# Nanobody mutations at the interface with a ParE-like toxin

The target is a type II toxin-antitoxin system ParE-like toxin domain-containing protein from the Patescibacteria group.

Target sequence: MSEPENASYQIVTIPVSRQALKKLPLRIRKHLISAMEILKTDPYQTEELQPPWSGFRSLHSKYQNTQYRIVYEVDKTNSRVIIRYAATRENFYRDLRHLHLKPLVKNETSG

Starting nanobody, numbered sequentially: QVQLVESGGGLVQPGGSLRLSCAASGFDLDDSIMGWYRQAPGKQRELVARFIDDDLRRYADSVKGRFTISGDNAKNTVYLQMNSLKPEDTAVYYCNARLFYDDSVFGSDQYWGQGTQVTVSS

Predicted complex (target, then binder):
């Protein structure tokens, strides 16, 4: 796997996803960060979420019998993968509903 | 002070083996993501292998099945066992560390060793 020369996308976070990742023990965070590396070259190979979260994708990763989900958007214009949230599978959809997730990719103006 | 010191490079015939070592100081391996990169003359540096922990290791396609990365927390050292070496493996091999010492989720710094030369030639 040759990552530096083949990477097309930069992975970025927003405040919510940064906090979600920081709450994870470092061992788990390292596993998720490693799993995210594929997103730098092929961010579209993952599962697209069902409505009402159309346009978002989910990366699945398992560590020590716990399944984790990372939700993200692809900003093709700026070559970015925007990590929107991370949680265990058990809490994932409950947490997404509370976040009132809205796409950031188009020229959205923050109010 | 963070230091990475590579050793174990040398001249070897095709089909031979070498074991590279990267002795780390100034941090624990458990607090890092470690990697081996290589750079051949006239080429860009490329990832060879990444050690996240004993349960998760990543390899470039060109070395899968031939190279093994491992870590030894007691010695604070990461190894690259290189088997079935080919002339195209000739390069300077560098150890790399990503550390998580600040508010950065992904690790904000990368540290590099001096490199060790591996030459595969008959």
């Amino acid at each position: 796997m040759s990552e530096p020369e083949n990477a097309s996308y930069q992975i970025v976070t927003i405040p919510v996803s940064r906090q979600a990742l920081k709450k994870l023990p470092l061992r788990i965070r390292k596993h998720l960060i490693s799993a995210m590396e594929i997103l730098k070259t092929d961010p579209y190979q993952t599962e697209e979420l069902q409505p009402p979260w159309s346009g978002f994708r989910s990366l699945h990763s398992k560590y020590q019998n716990t399944q984790y989900r990372i939700v993200y958007e692809v900003d093709k214009t700026n070559s970015r993968v925007i990590i929107r949230y991370a949680a265990t599978r058990e809490n994932f959809y409950r947490d997404l509903r509370h976040l009132h997730l809205k796409p950031l990719v188009k020229n959205e103006t923050s109010g | 002070q963070v230091q990475l010191v590579e050793s174990g490079g040398g001249l070897v015939q095709p089909g031979g083996s070498l074991r590279l070592s990267c002795a780390a100081s100034g941090f624990d391996l458990d607090d890092s993501i470690m990697g081996w990169y290589r750079q051949a003359p006239g080429k860009q540096r490329e990832l060879v292998a990444r050690f996240i922990d004993d349960d998760l290791r990543r390899y470039a396609d060109s070395v899968k099945g031939r190279f093994t990365i491992s870590g030894d927390n007691a010695k604070n050292t990461v190894y690259l066992q290189m088997n079935s070496l080919k002339p195209e493996d000739t390069a300077v091999y560098y150890c790399n560390a990503r550390l998580f010492y600040d508010d950065s989720v992904f690790g904000s710094d990368q540290y590099w060793g001096q490199g060790t030369q591996v030459t595969v030639s008959s």

All structures and outcomes here are computed predictions, and none comes from an experiment.

## CDR3 and its neighbours

Step 1. For binding to the target, S108R is predicted to be detrimental. Neither serine nor arginine at this CDR3 position touches the target steadily. Elsewhere, binder Arg58 loses a hydrogen bond to target Ser34, but no local contact explains the result.

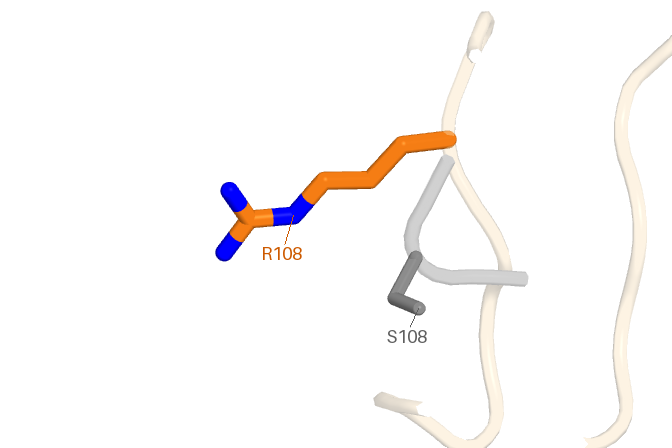
S108R, with the old binder laid onto the new pose, the old side chain gray and the new one orange; target residues, blue in close-ups, are too distant to be drawn. Throughout, dashed lines are the polar contacts of just the one model drawn; the text goes by what most predictions agree on, which may be fewer bonds.

Step 2. Following F100M, the target is expected to be bound far worse than by the working design, still the starting nanobody. Phe100 in CDR3 rests against target Leu26, Lys30 and Ile33, and the variant has no reliable pose. Flexible methionine probably cannot replace a broad, rigid ring on this helix.

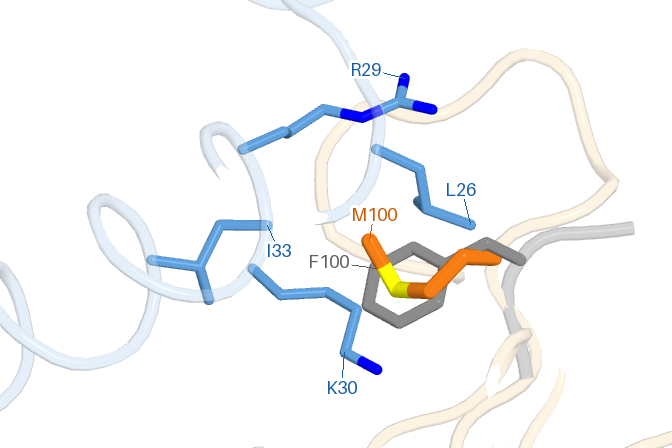
F100M beside target Leu26, Arg29, Lys30 and Ile33.

Step 3. The I33F, D55S and F100L variant looks like a far worse binder in prediction, with no dependable pose. Beforehand, binder Ile33 and Phe100 both meet target Lys30, while Asp55 in CDR2 has no steady partner. Reshaping the packing around that lysine is a plausible cause, though no mutation is isolated.

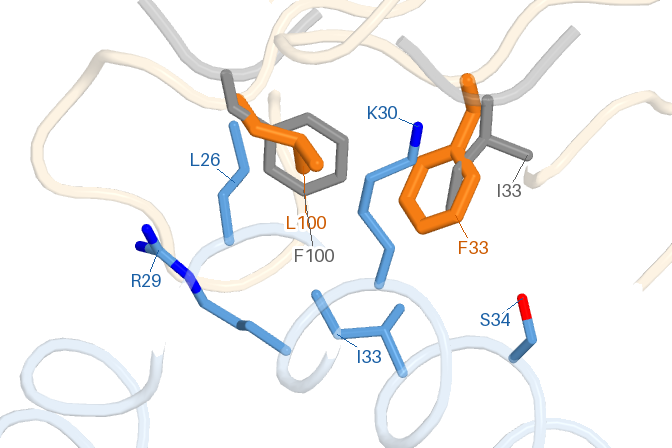
F100L and I33F beside target Leu26, Arg29, Lys30, Ile33 and Ser34.

## CDR1 at target Arg27 and Lys30

Step 4. The L29I, D30E and S32A variant's computed grip on the target is tighter than before. Binder positions 30 and 32 keep their backbone hydrogen bonds to target Lys30, which position 29 still only grazes. Glu30 adds packing and a salt bridge with target Arg27, perhaps through its longer reach.

The pose shifts: binder Asp31 gains a salt bridge to target Arg27 and contact with Leu26, and binder Asp53 meets target Tyr63. Binder Arg98 escapes the like charge of target Lys40, while Arg58 gives up a hydrogen bond. The credit cannot be divided, and all three mutations enter the working design.

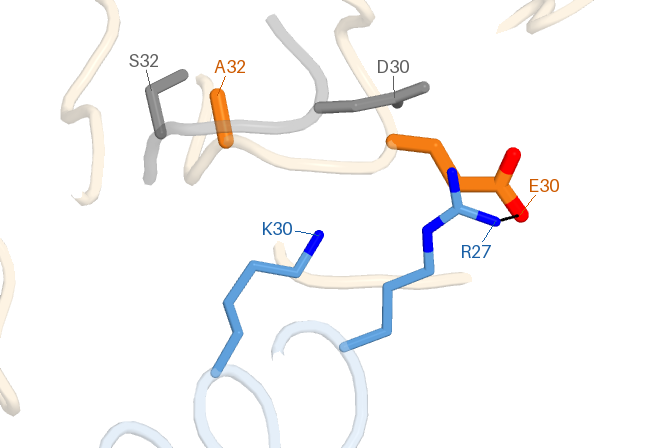
D30E and S32A beside target Arg27 and Lys30.

Step 5. If A32Q is engineered into this binder, the target is predicted to find it a far looser partner. Ala32 bonds to target Lys30 through its backbone, and glutamine leaves the pose unresolved. The larger side chain may disturb the loop that presents this backbone.

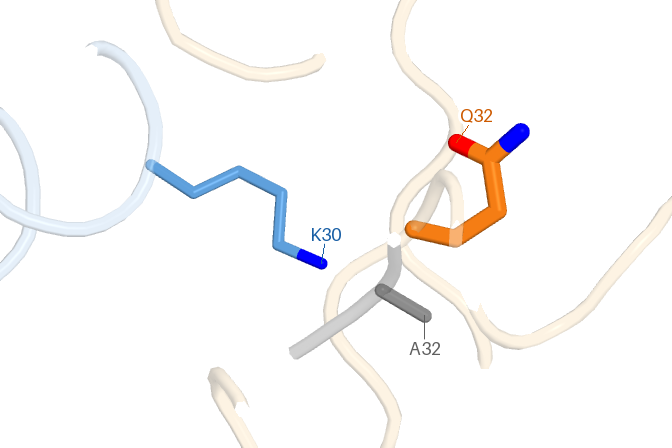
A32Q beside target Lys30.

## The middle of CDR3

Step 6. For binding, the combination of D103Y, V105I and F106L is predicted to be strongly detrimental. In a shifted pose, Tyr103 reaches target Thr13, Arg18 and Arg29 as well as Lys22, the aspartate's only partner. Ile105 leaves target Arg18, Leu21 and Lys22 for Gln10, and Leu106 trades target Ile33 for packing and a backbone hydrogen bond with Ile11.

Target Arg27 also switches its salt bridges from binder Glu30 and Asp31 to Asp53 and Asp55. The new contacts apparently do not repay those displaced.

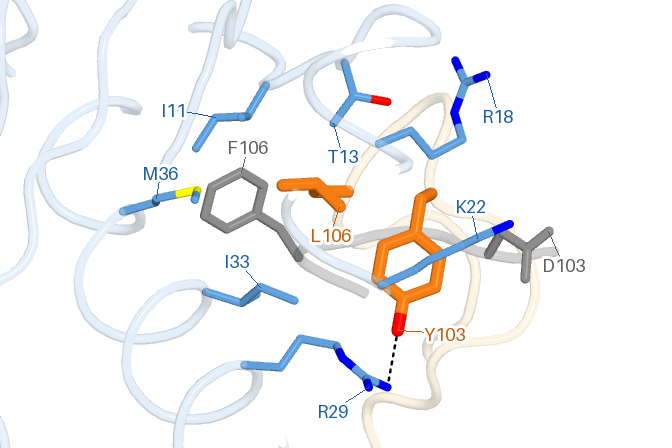
D103Y and F106L near target Ile11, Thr13, Arg18, Lys22, Arg29 and Ile33, with the old binder laid onto the new pose.

Step 7. Following D102R, the target is expected to be bound better than by the working design. Asp102 has no steady contact, whereas Arg102 hydrogen-bonds to target Arg29 through its backbone. The benefit may therefore come from loop conformation. The mutation is carried forward.

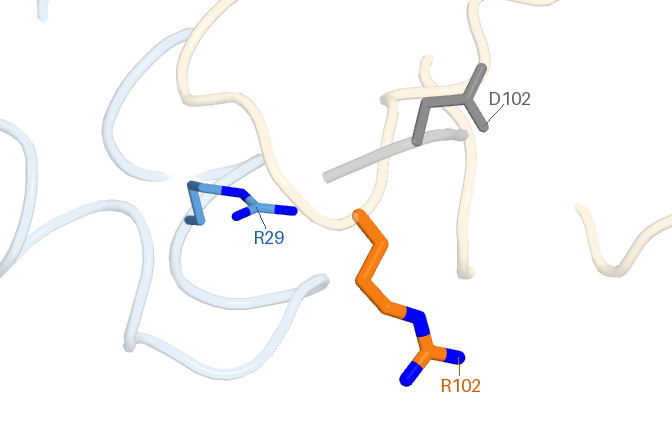
D102R beside target Arg29, with the old binder laid onto the new pose.

## Charged residues across the loops

Step 8. The D31Y, R58K and R102E variant is modelled as a far worse binder and cannot be placed reliably. In the working design, Asp31 touches target Leu26 and pairs with Arg27, binder Arg58 bonds to the backbone of target Ser34, and binder Arg102 bonds to target Arg29. Losing the salt bridge may matter, but any of the three mutations could contribute.

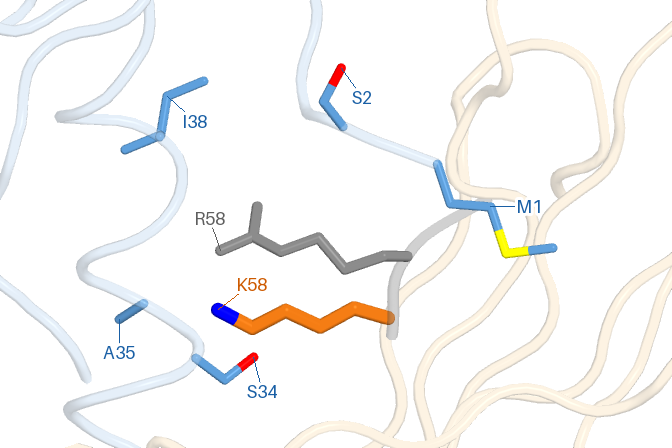
R58K near target Met1, Ser2, Ser34, Ala35 and Ile38.

Step 9. The D31E variant's predicted grip is far looser than before, and its pose is uncertain. Glutamate keeps the charge that pairs with target Arg27, so charge alone seems insufficient. The extra methylene accepted at binder position 30 apparently does not fit next door.

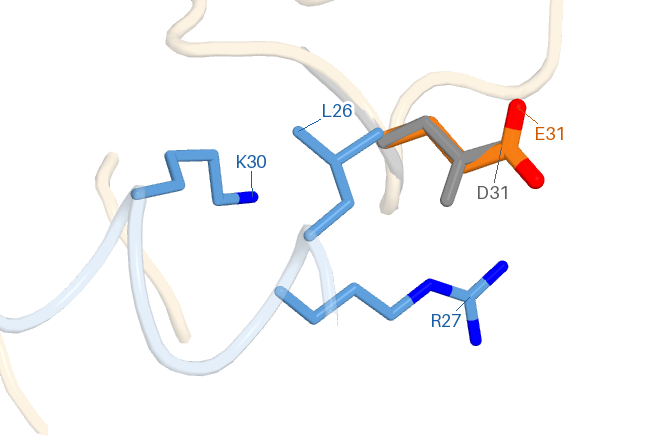
D31E beside target Leu26, Arg27 and Lys30, with the variant laid onto the earlier design's pose.

## Packing around target Lys30

Step 10. With A32N, I52Y and F100L engineered in, the nanobody is expected to be a looser partner. Asn32 and Tyr52 preserve their predecessors' contacts, but Leu100 keeps only target Lys30 and loses Ile33. The pose shifts, separating binder Glu30 from target Arg27. Gains elsewhere, including a salt bridge from binder Arg98 to target Glu37, apparently fail to compensate.

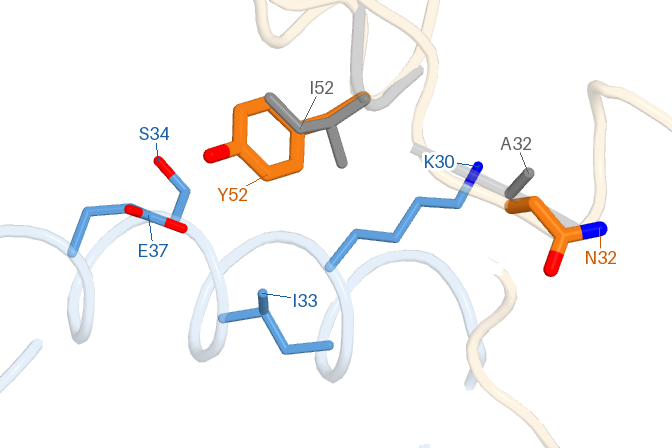
I52Y and A32N near target Lys30, Ile33, Ser34 and Glu37, with the old binder laid onto the new pose.

Step 11. For binding, I33V, I52V and Y101H together are predicted to be beneficial. Both valines still lie against target Lys30, Val52 also against Ser34, and His101 retains the backbone hydrogen bond to target Arg29. Binder Phe106 gains target Ile11, while binder Asp31 leaves target Leu26. Smaller side chains may ease the fit, though the contacts offer little explanation. All three join the working design.

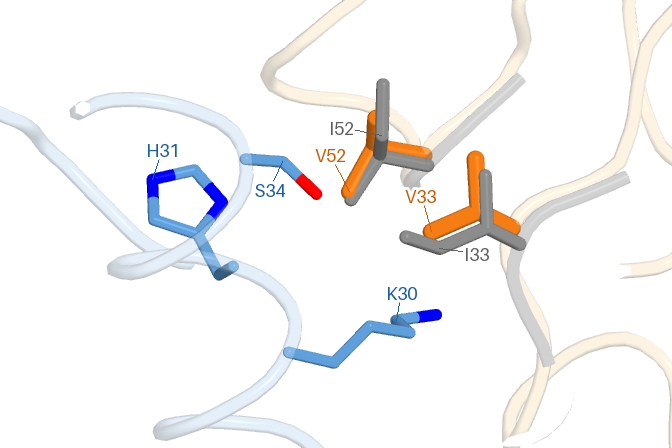
I52V and I33V beside target Lys30, His31 and Ser34.

## CDR2 and CDR3 along the target's helix and strands

Step 12. Following L56F, predicted binding is worse than with the working design. Either side chain covers target His31, Ser34 and Ala35, so the ring adds no partner. Binder Asp55 loses target Tyr63, and binder Arg102 loses its bond to target Arg29, suggesting that the bulk disturbs other contacts.

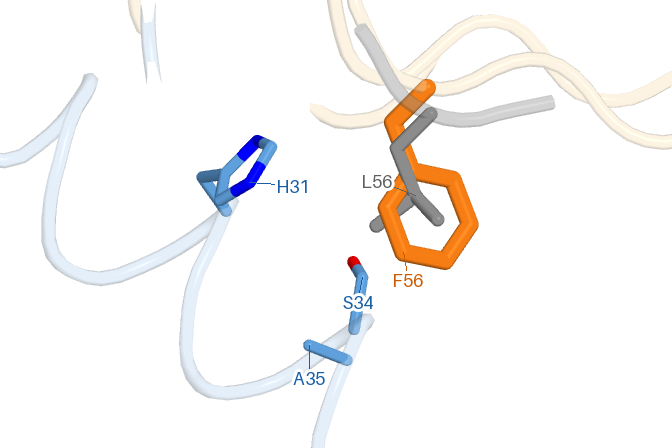
L56F beside target His31, Ser34 and Ala35.

Step 13. The D55R, D103Y and F106L variant looks like a worse binder in prediction. Binder Asp55 by now touches target Lys62 and Tyr63, forms a salt bridge with that lysine and bonds to the backbone of target Gln64. Arginine keeps the last bond but puts like charges together. Tyr103 has no steady contact, Leu106 keeps the phenylalanine's partners, and binder Arg102 and Ser104 lose their bonds to target Arg29.

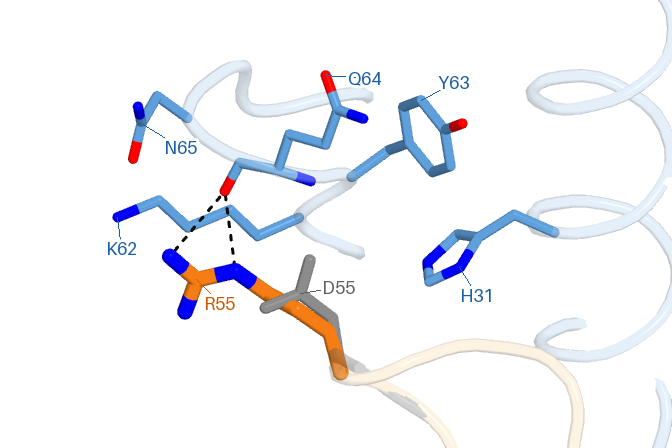
D55R near target His31, Lys62, Tyr63, Gln64 and Asn65.

Step 14. With D55R alone, the computed grip is looser than the working design's. Arginine again gives up target Tyr63 and the salt bridge to Lys62. This mutation is thus enough to do harm, probably by turning attraction into repulsion.

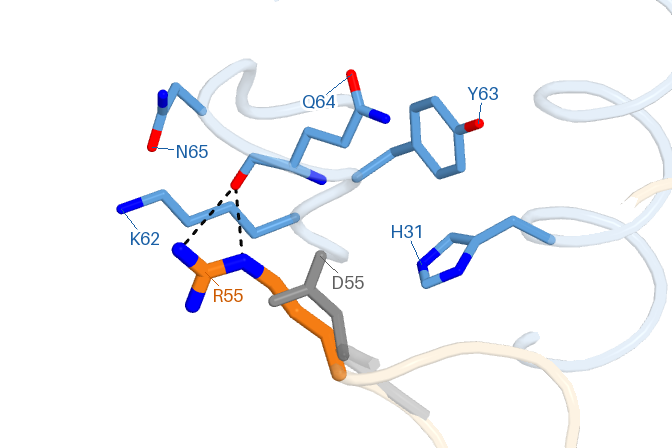
D55R alone near target His31, Lys62, Tyr63, Gln64 and Asn65.

Step 15. If D53N, R102Y and F106L are introduced, the target is predicted to find the nanobody a looser partner. Asn53 still hydrogen-bonds to target His31 but no longer packs against it. Leu106 holds target Ile33 while losing strand residues Ile11 and Thr13. Tyr102 keeps the backbone bond to target Arg29, but neighbouring His101 loses its own. These losses may add up.

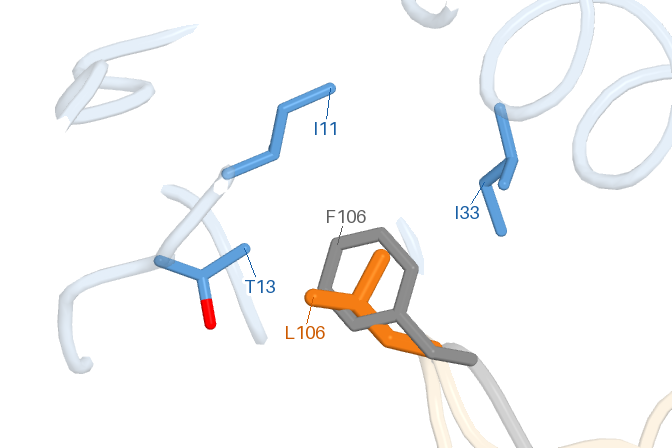
F106L beside target Ile11, Thr13 and Ile33.

## The rim and centre of the interface

Step 16. For binding, the combination of R58F, R98I and D103N is predicted to be neutral. Binder Arg58 only skims target Ser34, Ala35 and Ile38, and Phe58 settles against Ser34. Ile98 drops a faint contact with target Glu37, and position 103 still brushes target Lys22. These positions seem peripheral now, and the working design stays unchanged.

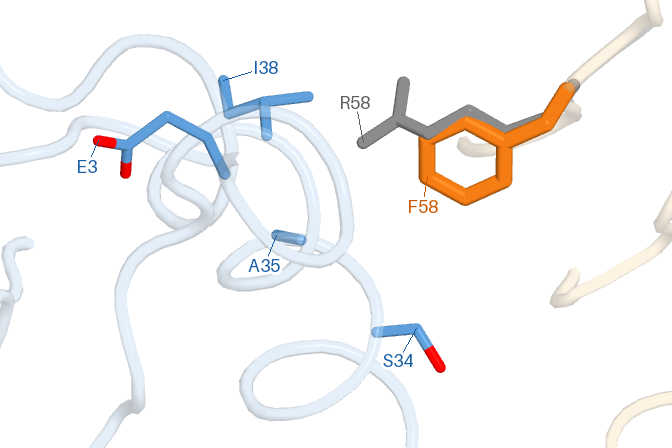
R58F near target Glu3, Ser34, Ala35 and Ile38.

Step 17. Following A32L, R58L and F100G, the target is expected to be bound far worse. Leu32 keeps its backbone bond and Leu58 grazes target Ile38, but Gly100 loses the ring's packing against target Lys30 and Ile33. The pose shifts, and CDR2 and CDR3 shed further contacts. The missing ring is a likely cause, given step 2, although bulk at position 32 may contribute.

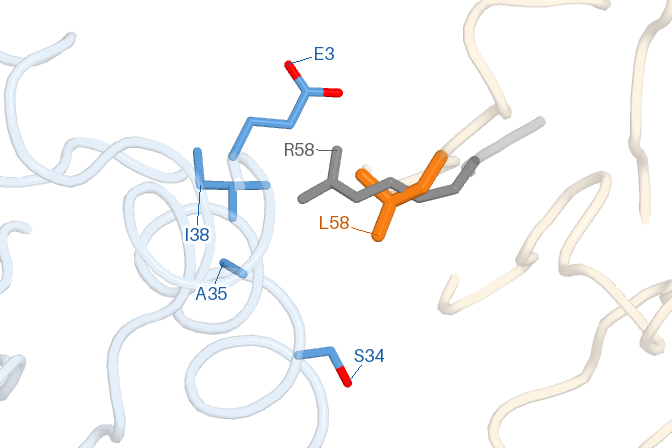
R58L near target Glu3, Ser34, Ala35 and Ile38.

Step 18. The E30W, D53N and L56F variant is modelled as a worse binder than the working design. Trp30 lies against target Arg27 without the salt bridge, although binder Asp28 forms one instead. Asn53 loses packing with target His31, Phe56 adds no partner, and binder Phe106 loses target Ile11. Since L56F is unfavourable alone, the cost of the other two is uncertain.

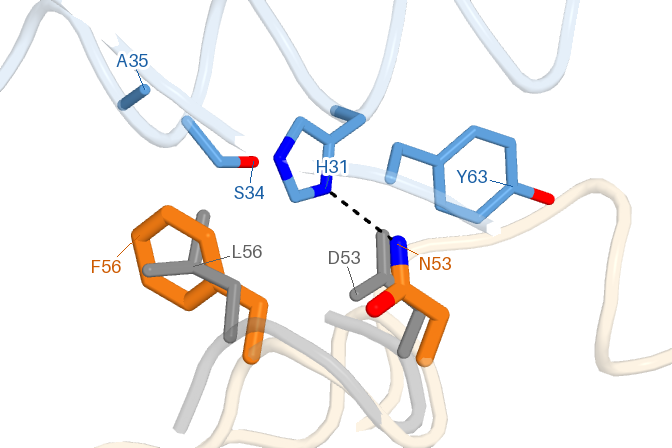
L56F and D53N beside target His31, Ser34, Ala35 and Tyr63.

## The whole interface

The best design comes from step 11 and carries L29I, D30E, S32A, I33V, I52V, Y101H and D102R. It is predicted to bind far better than the starting nanobody, with a confidently modelled interface.

Final sequence: QVQLVESGGGLVQPGGSLRLSCAASGFDIEDAVMGWYRQAPGKQRELVARFVDDDLRRYADSVKGRFTISGDNAKNTVYLQMNSLKPEDTAVYYCNARLFHRDSVFGSDQYWGQGTQVTVSS

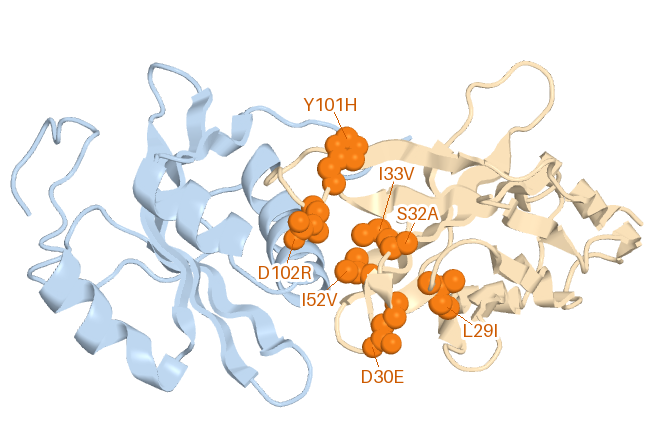
The final complex, with the target pale blue, the binder pale orange and side chains that differ from the start as orange spheres.

The predictions favour a binder that surrounds target Lys30, using backbone hydrogen bonds from binder positions 30, 32 and 52 and packing from Val33, Val52 and Phe100. Position 32 does best small and position 100 aromatic. Acidic binder residues suit the nearby target surface: Glu30 and Asp31 face Arg27, Asp53 faces His31, and Asp55 faces Lys62. Binder Leu56 covers the helix beside them.

In CDR3, the favoured loop offers the backbone of positions 101, 102 and 104 to target Arg29, with arginine preferred over aspartate at 102. Val105 rests on target Arg18, Leu21 and Lys22, while binder Phe106 spans target Ile11, Thr13 and Ile33, although these two positions are only ever changed in combinations.

The predictions argue against replacing binder Phe100 with a non-aromatic residue, enlarging Ala32 or Leu56, lengthening Asp31, or placing arginine at position 55 or 108.